Mutating a nanobody against a BrnT family toxin

The nanobody covered a surface made largely of beta strands on its target, a BrnT family toxin from Actinomycetes. That surface offered a patch of phenylalanine, leucine and isoleucine side chains, bordered by histidines, a glutamate and exposed backbone groups. All structures and binding outcomes described here came from computation, and none was measured.

Target sequence: MELKWTDKNEAHIARHGVSPAEVEQALSGRPLVFLHGREHTIIAQGTTYAGRYLTIVLTESIDGSFYVVTARDMTLRELKTFRKKKQ

Starting nanobody: QWQLVESGGGLVQAGGSLRLSCTASGFTVSTYNMGWYRQTAGNEREWVAFIAARGNTLYADSVKGRFTISRDNAKNTVYLQMNSLKPEDTAVYYCAAMRYSGGDYSGDSRNYWGQGTPVTVSS

Residues are numbered sequentially along each chain, not by an antibody scheme. At the start, the nanobody's CDR2 loop lay against target F34, I42, E60 and F66, while CDR3 reached target L35 and I43. Each variant was made from and compared with the baseline, the best design up to that point.

The first variant carried L58Y in CDR2, where the leucine rested against target M1 and F34. The mutation was predicted to weaken binding greatly. The variant could not be placed reliably on the target, so its contacts were unknown, but a rigid ring tipped with a hydroxyl may have been too bulky for the space beside target F34.

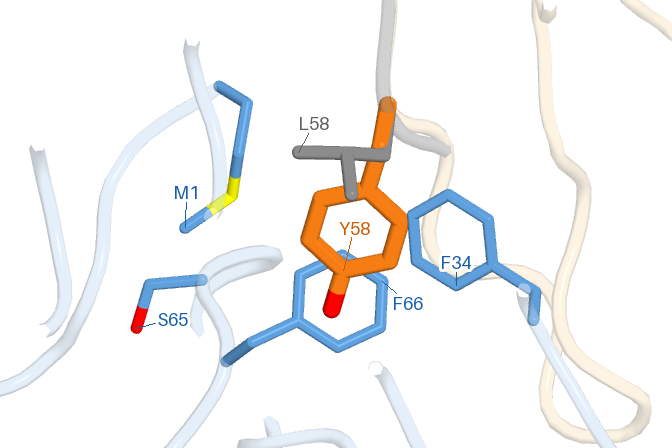
L58Y is overlaid on the baseline pose near target M1, F34, S65 and F66, with the old side chain gray, the new one orange and target residues blue. Here and below, any dashes link polar atoms that lie close in one sampled model; the text goes by what most predictions agree on, which may be fewer bonds.

In CDR3, M98Y and Y105K replaced a methionine touching target L35 and a tyrosine touching target I43. Together they were expected to hurt badly, and no dependable structure of the complex emerged. Both positions had faced nonpolar side chains, which might accommodate a stiff ring or a charge poorly, but the two effects could not be separated.

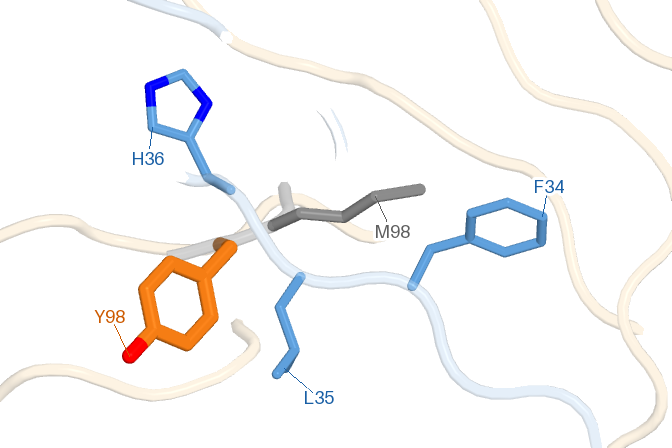
M98Y is overlaid on the baseline pose beside target F34, L35 and H36.

Another variant combined L58Y with Y100F, changing the leucine on target M1 and F34 and a CDR3 tyrosine that grazed target L35 and H36. It was predicted to destabilize the complex severely, and its placement was uncertain. L58Y had done similar damage alone, so little could be learned about removing the hydroxyl at position 100.

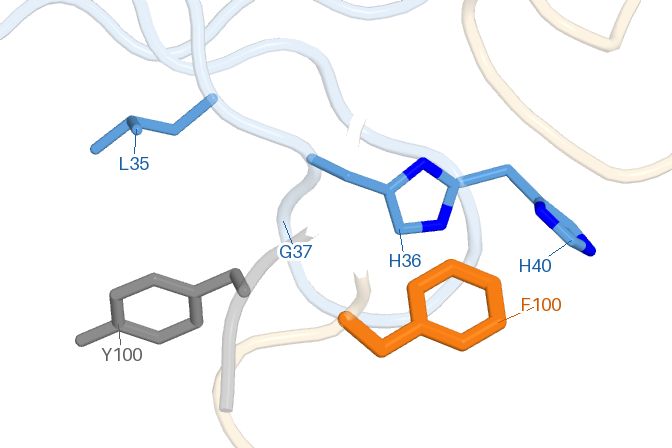
Y100F is superimposed on the baseline pose with target L35, H36, G37 and H40.

R54N shortened a CDR2 arginine that lay against target E60 and hydrogen-bonded to it through the backbone. This single change was predicted to impair binding sharply, leaving no trustworthy pose. Asparagine has the same backbone groups, so the loss probably came from giving up a long, positive side chain beside the negative glutamate.

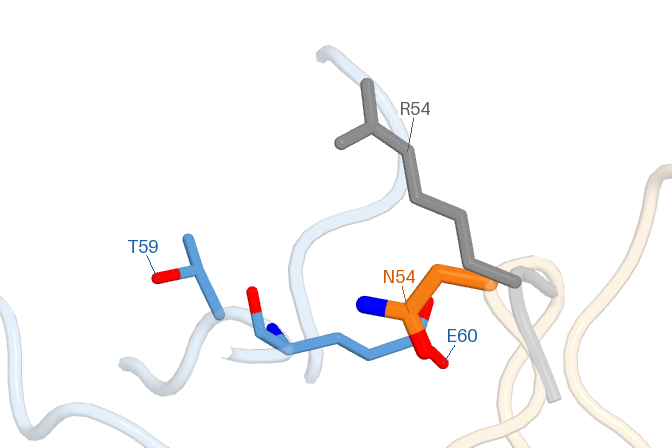
R54N is overlaid on the baseline pose next to target T59 and E60.

L58M exchanged the leucine on target M1 and F34 for an unbranched side chain. It was predicted to strengthen binding, and the variant became the baseline. The methionine kept the contact with target F34 and reached E2 and F66. Being slender and flexible, it could probably settle against both phenylalanines in a way that leucine and tyrosine could not.

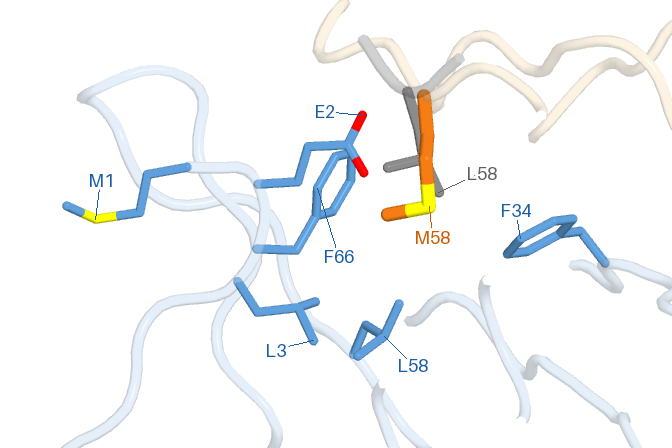
L58M is shown with target M1, E2, L3, F34, L58 and F66.

Y32H and R99P came next. The CDR1 tyrosine leaned on target H36, while the CDR3 arginine only brushed target L35 and H36. The pair was expected to help, and both were carried forward. In a shifted pose, nanobody H32 had no lasting contact, but P99 sat against target L35 and formed a hydrogen bond with H36, backbone to backbone. Nanobody N33 traded a bond to target T41 for contact with I42, and nanobody D61 gained a bond to target S28, while nanobody Y37 let go of target V33 and F34. Proline restricts the backbone and may have shaped CDR3 to meet the target strand, although neither mutation was tested alone.

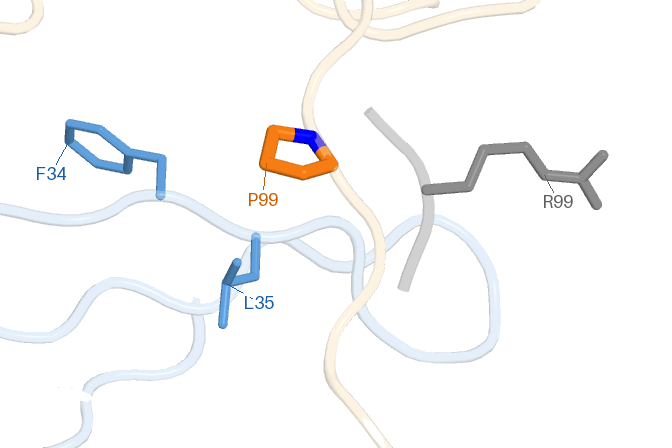
R99P is shown beside target F34 and L35, with the old nanobody overlaid on the new pose.

R54L and M58L removed the arginine beside target E60 and the methionine on target F34 and F66. Binding was predicted to weaken markedly. Nanobody L54 retained the backbone bond and packing with target E60, while nanobody L58 touched target M1 and F66 but not F34. Losing the positive charge near the glutamate plausibly added to the cost of undoing the earlier gain at position 58.

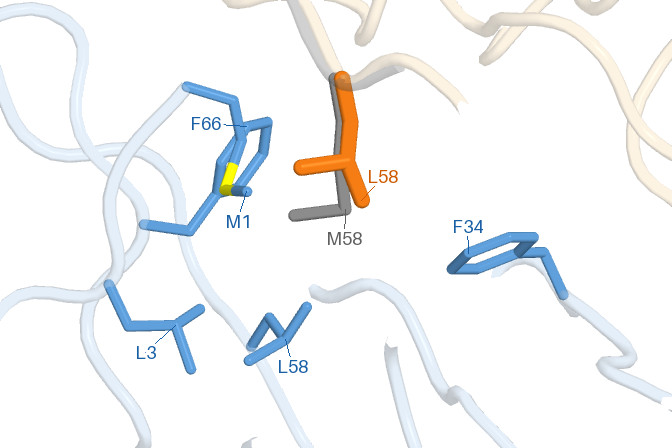
M58L appears among target M1, L3, F34, L58 and F66.

T57R changed a CDR2 threonine that skimmed target F66, and the accompanying P99Y changed the proline on target L35 and H36. This variant was predicted to destabilize the complex greatly. The pose moved, leaving nanobody Y99 with only a glancing contact to target H36 and no backbone bond. Nanobody R57 hardly reached the target, and nanobody N33 and M98 both left target I42. Without proline, the loop may have lost the shape that supported these contacts.

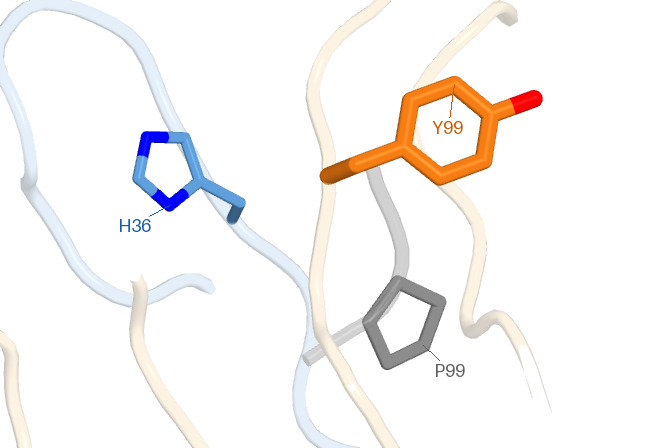
P99Y is shown near target H36, with the old nanobody overlaid on the new pose.

N56L altered a CDR2 asparagine that nestled against target E60, G64 and F66 and hydrogen-bonded to the backbone of target S61, G64 and S65. The mutation was expected to hurt a great deal. Leucine occupied the same site and kept the bond from its own backbone to target E60, but the bonds to the target backbone vanished, as did contacts elsewhere with target I42 and S28. The two residues are similar in size, which pointed to the missing polar amide as the cause.

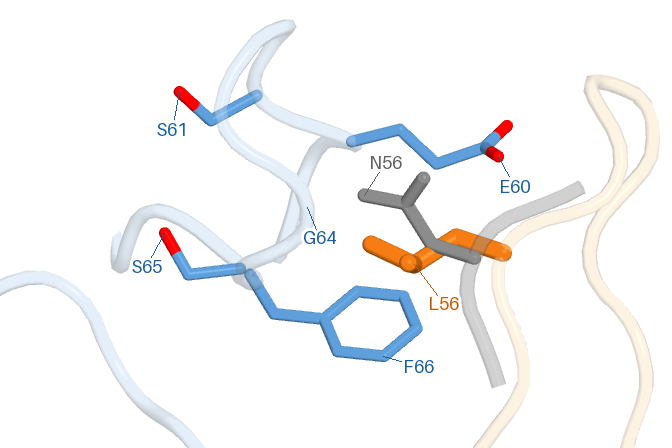
N56L is shown with target E60, S61, G64, S65 and F66.

T31K and A53I changed a CDR1 threonine with no persistent contact and a CDR2 alanine that just reached target E60. They were predicted to improve binding, and both entered the baseline. Nanobody I53 pressed against target H40 and made a backbone hydrogen bond to target E60, whereas K31 still had no steady partner. The larger side chain at 53 may have filled spare room and steadied the loop, though a longer-range contribution from the lysine could not be excluded.

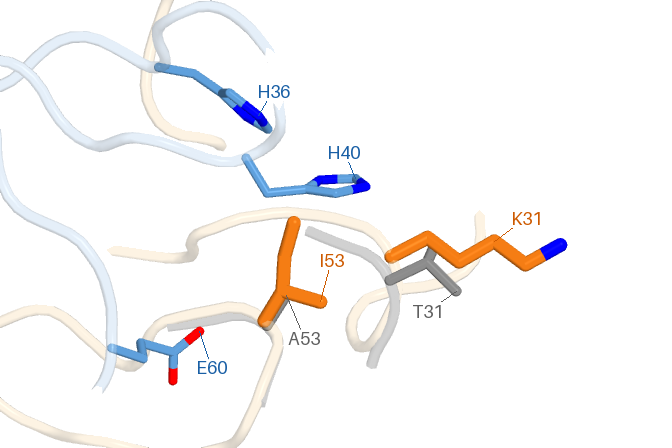
A53I and T31K are shown with target H36, H40 and E60.

N56R put a long, charged residue in place of the asparagine bonded to target S61, G64 and S65. It was predicted to impair binding severely. The arginine bonded to the backbone of target S61 and I62 but not G64 or S65, and nanobody I53 lost its bond to target E60. The ability to donate hydrogen bonds was apparently not enough when the donors sat too far out.

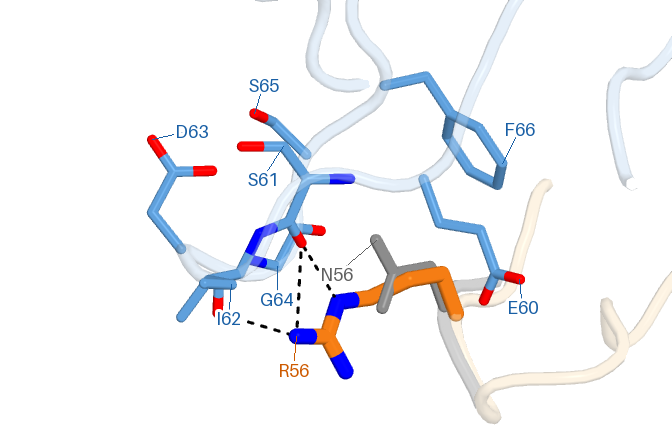
N56R is drawn alongside target E60, S61, I62, D63, G64, S65 and F66.

N56Q lengthened that same asparagine by one carbon, while T57Y enlarged the threonine at the edge of target F66. The combination was predicted to weaken binding by a wide margin. Glutamine held the backbone of target S61 but missed those of G64 and S65, and the tyrosine remained peripheral. Nanobody I53 lost its bond to target E60, and nanobody K64 its salt bridge to target E2. Even the same amide seemed to fit poorly on a longer arm, although the tyrosine may have shared the blame.

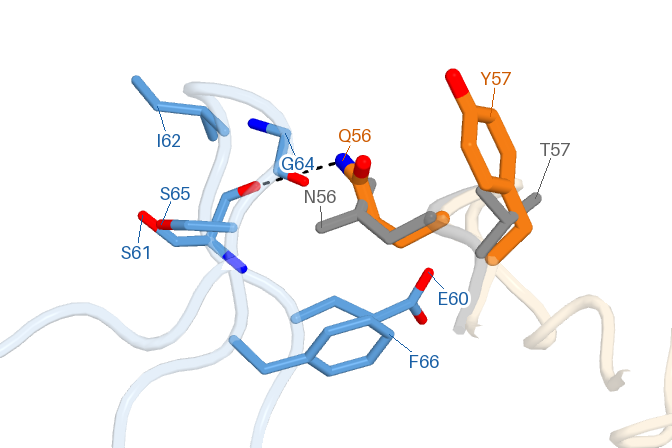
N56Q and T57Y appear with target E60, S61, I62, G64, S65 and F66.

With N56I, a branched hydrocarbon replaced the amide that bridged target S61, G64 and S65. This was expected to hurt substantially. Isoleucine still touched target E60, G64 and F66, but its side chain could form no hydrogen bonds, and nanobody K64 exchanged its salt bridge with target E2 for contact with M1. As with leucine, covering polar backbone groups without giving them a partner was the likely cost.

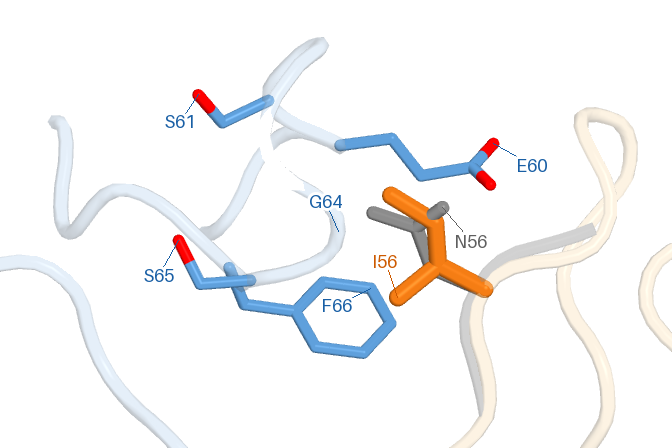
N56I is shown against target E60, S61, G64, S65 and F66.

F50S removed a CDR2 ring that lay across target F34, I42 and F66. The change was predicted to destabilize the complex heavily, and no reliable binding arrangement was found. A small, polar serine presumably left the middle of this hydrophobic patch unfilled.

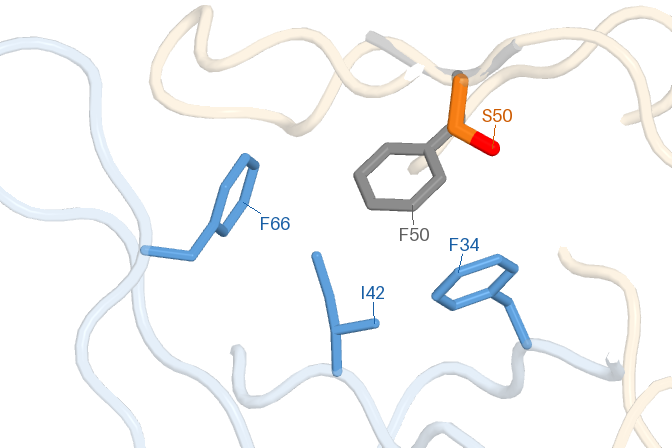
F50S is overlaid on the baseline pose with target F34, I42 and F66.

M98L and P99D changed neighbours in CDR3. The methionine by then spanned target F34, L35, H36 and I42, and the proline met target L35 and H36. The variant was predicted to impair binding greatly. In a shifted pose, the leucine reached only target F34 and L35, while the aspartate kept the backbone bond to target H36 but lost the packing on L35. New contacts farther along the loop, including a salt bridge from nanobody D104 to target R77, apparently could not make up for the reduced nonpolar contact.

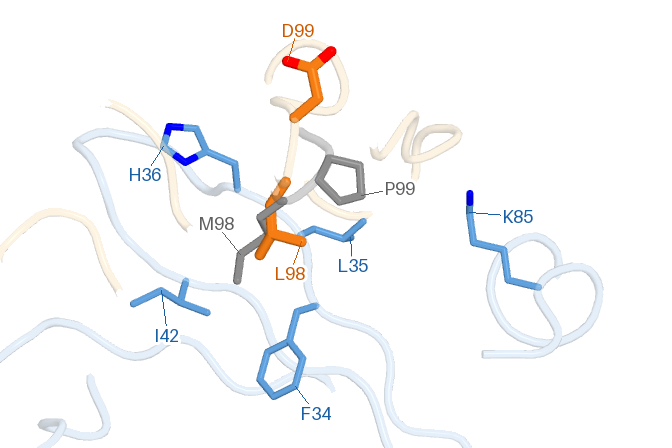
M98L and P99D are shown with target F34, L35, H36, I42 and K85.

R54K and P99I replaced the arginine against target E60 and the proline against target L35 and H36. They were expected to hurt, though less than the preceding pair. Lysine preserved both the charge and the contacts at 54. Isoleucine lost the backbone bond and merely grazed target H36, and the pose shifted to bring nanobody Y100 onto target G37 and R38. The proline's removal therefore looked the likelier cause, without being isolated.

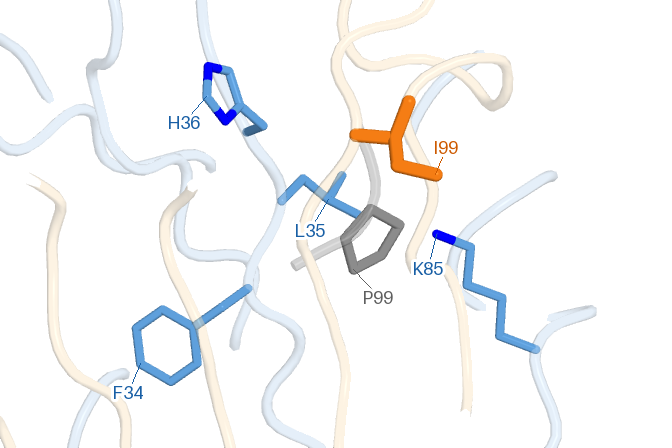
P99I is drawn near target F34, L35, H36 and K85.

N56S and M58L shortened the asparagine bonded to target S61, G64 and S65 and reverted the methionine on target F34 and F66. This variant was predicted to weaken binding, but less than the earlier changes at 56 had. Serine gave up those bonds and formed a side-chain bond to target E60, while the leucine touched target M1, F34 and F66. A small polar residue may have been a partial substitute for asparagine, and some of the loss may have come from the reversion.

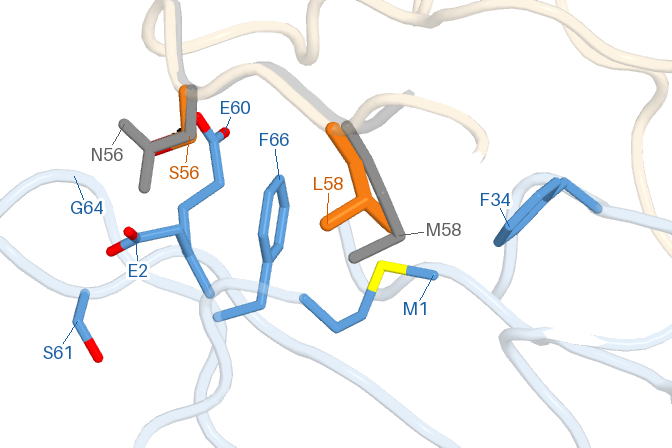
N56S and M58L appear with target M1, E2, F34, E60, S61, G64 and F66.

N56R and M98W enlarged both the asparagine bonded to the target backbone and the methionine covering target F34, L35, H36 and I42. They were predicted to destabilize the complex severely, and the variant could not be positioned with confidence. N56R had been very damaging alone, so the effect of tryptophan remained unresolved.

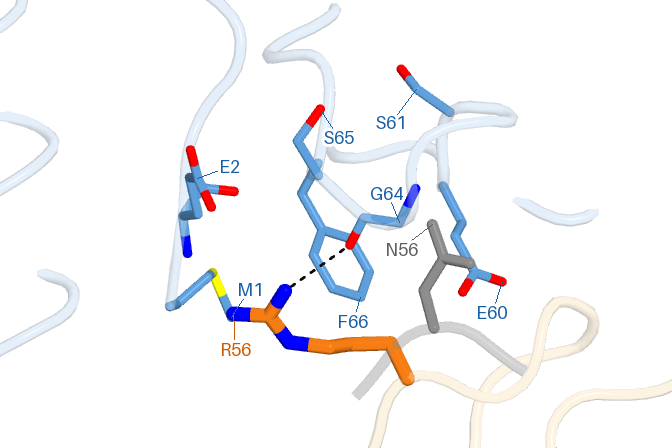
N56R is overlaid on the baseline pose with target M1, E2, E60, S61, G64, S65 and F66.

The best design overall carried T31K, Y32H, A53I, L58M and R99P. Together these mutations were predicted to improve binding greatly over the starting nanobody, and the interface was modelled with confidence.

Final nanobody: QWQLVESGGGLVQAGGSLRLSCTASGFTVSKHNMGWYRQTAGNEREWVAFIAIRGNTMYADSVKGRFTISRDNAKNTVYLQMNSLKPEDTAVYYCAAMPYSGGDYSGDSRNYWGQGTPVTVSS

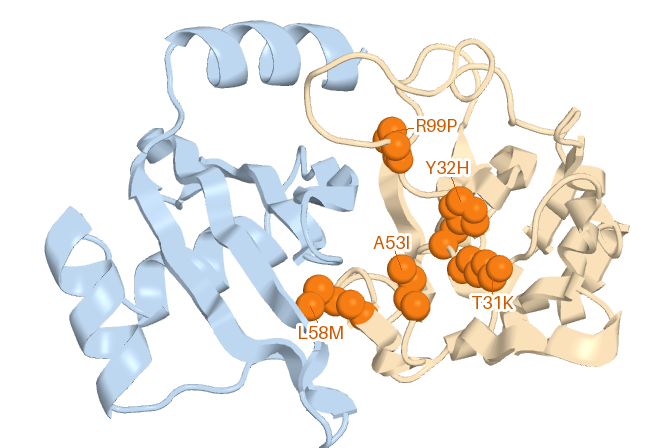
The whole final complex is shown with the target pale blue, the nanobody pale orange and the side chains that differ from the start as orange spheres.

For this target, the predictions favored a binder that covered the hydrophobic patch and gave partners to the polar groups around it. On the patch, that meant an aromatic ring at nanobody position 50 over target F34, I42 and F66, flanked by flexible methionines at 58 and 98. Framework W47, which was never varied, covered target L32 and F34, and the likewise untested nanobody E46 and K64 formed salt bridges with target R30 and E2.

Around target E60, the favored CDR2 offered backbone hydrogen bonds from positions 53 to 56, with isoleucine at 53 against target H40, a positive side chain at 54, and asparagine at 56 to bond with the target backbone. In CDR3, the preferred designs had proline at 99 against target L35 and H36. The predictions argued against a small polar residue at 50, tyrosine at 58, a neutral residue at 54, and longer or nonpolar side chains at 56. Replacing M98 or P99 also looked unfavorable, although those mutations were only tried in pairs.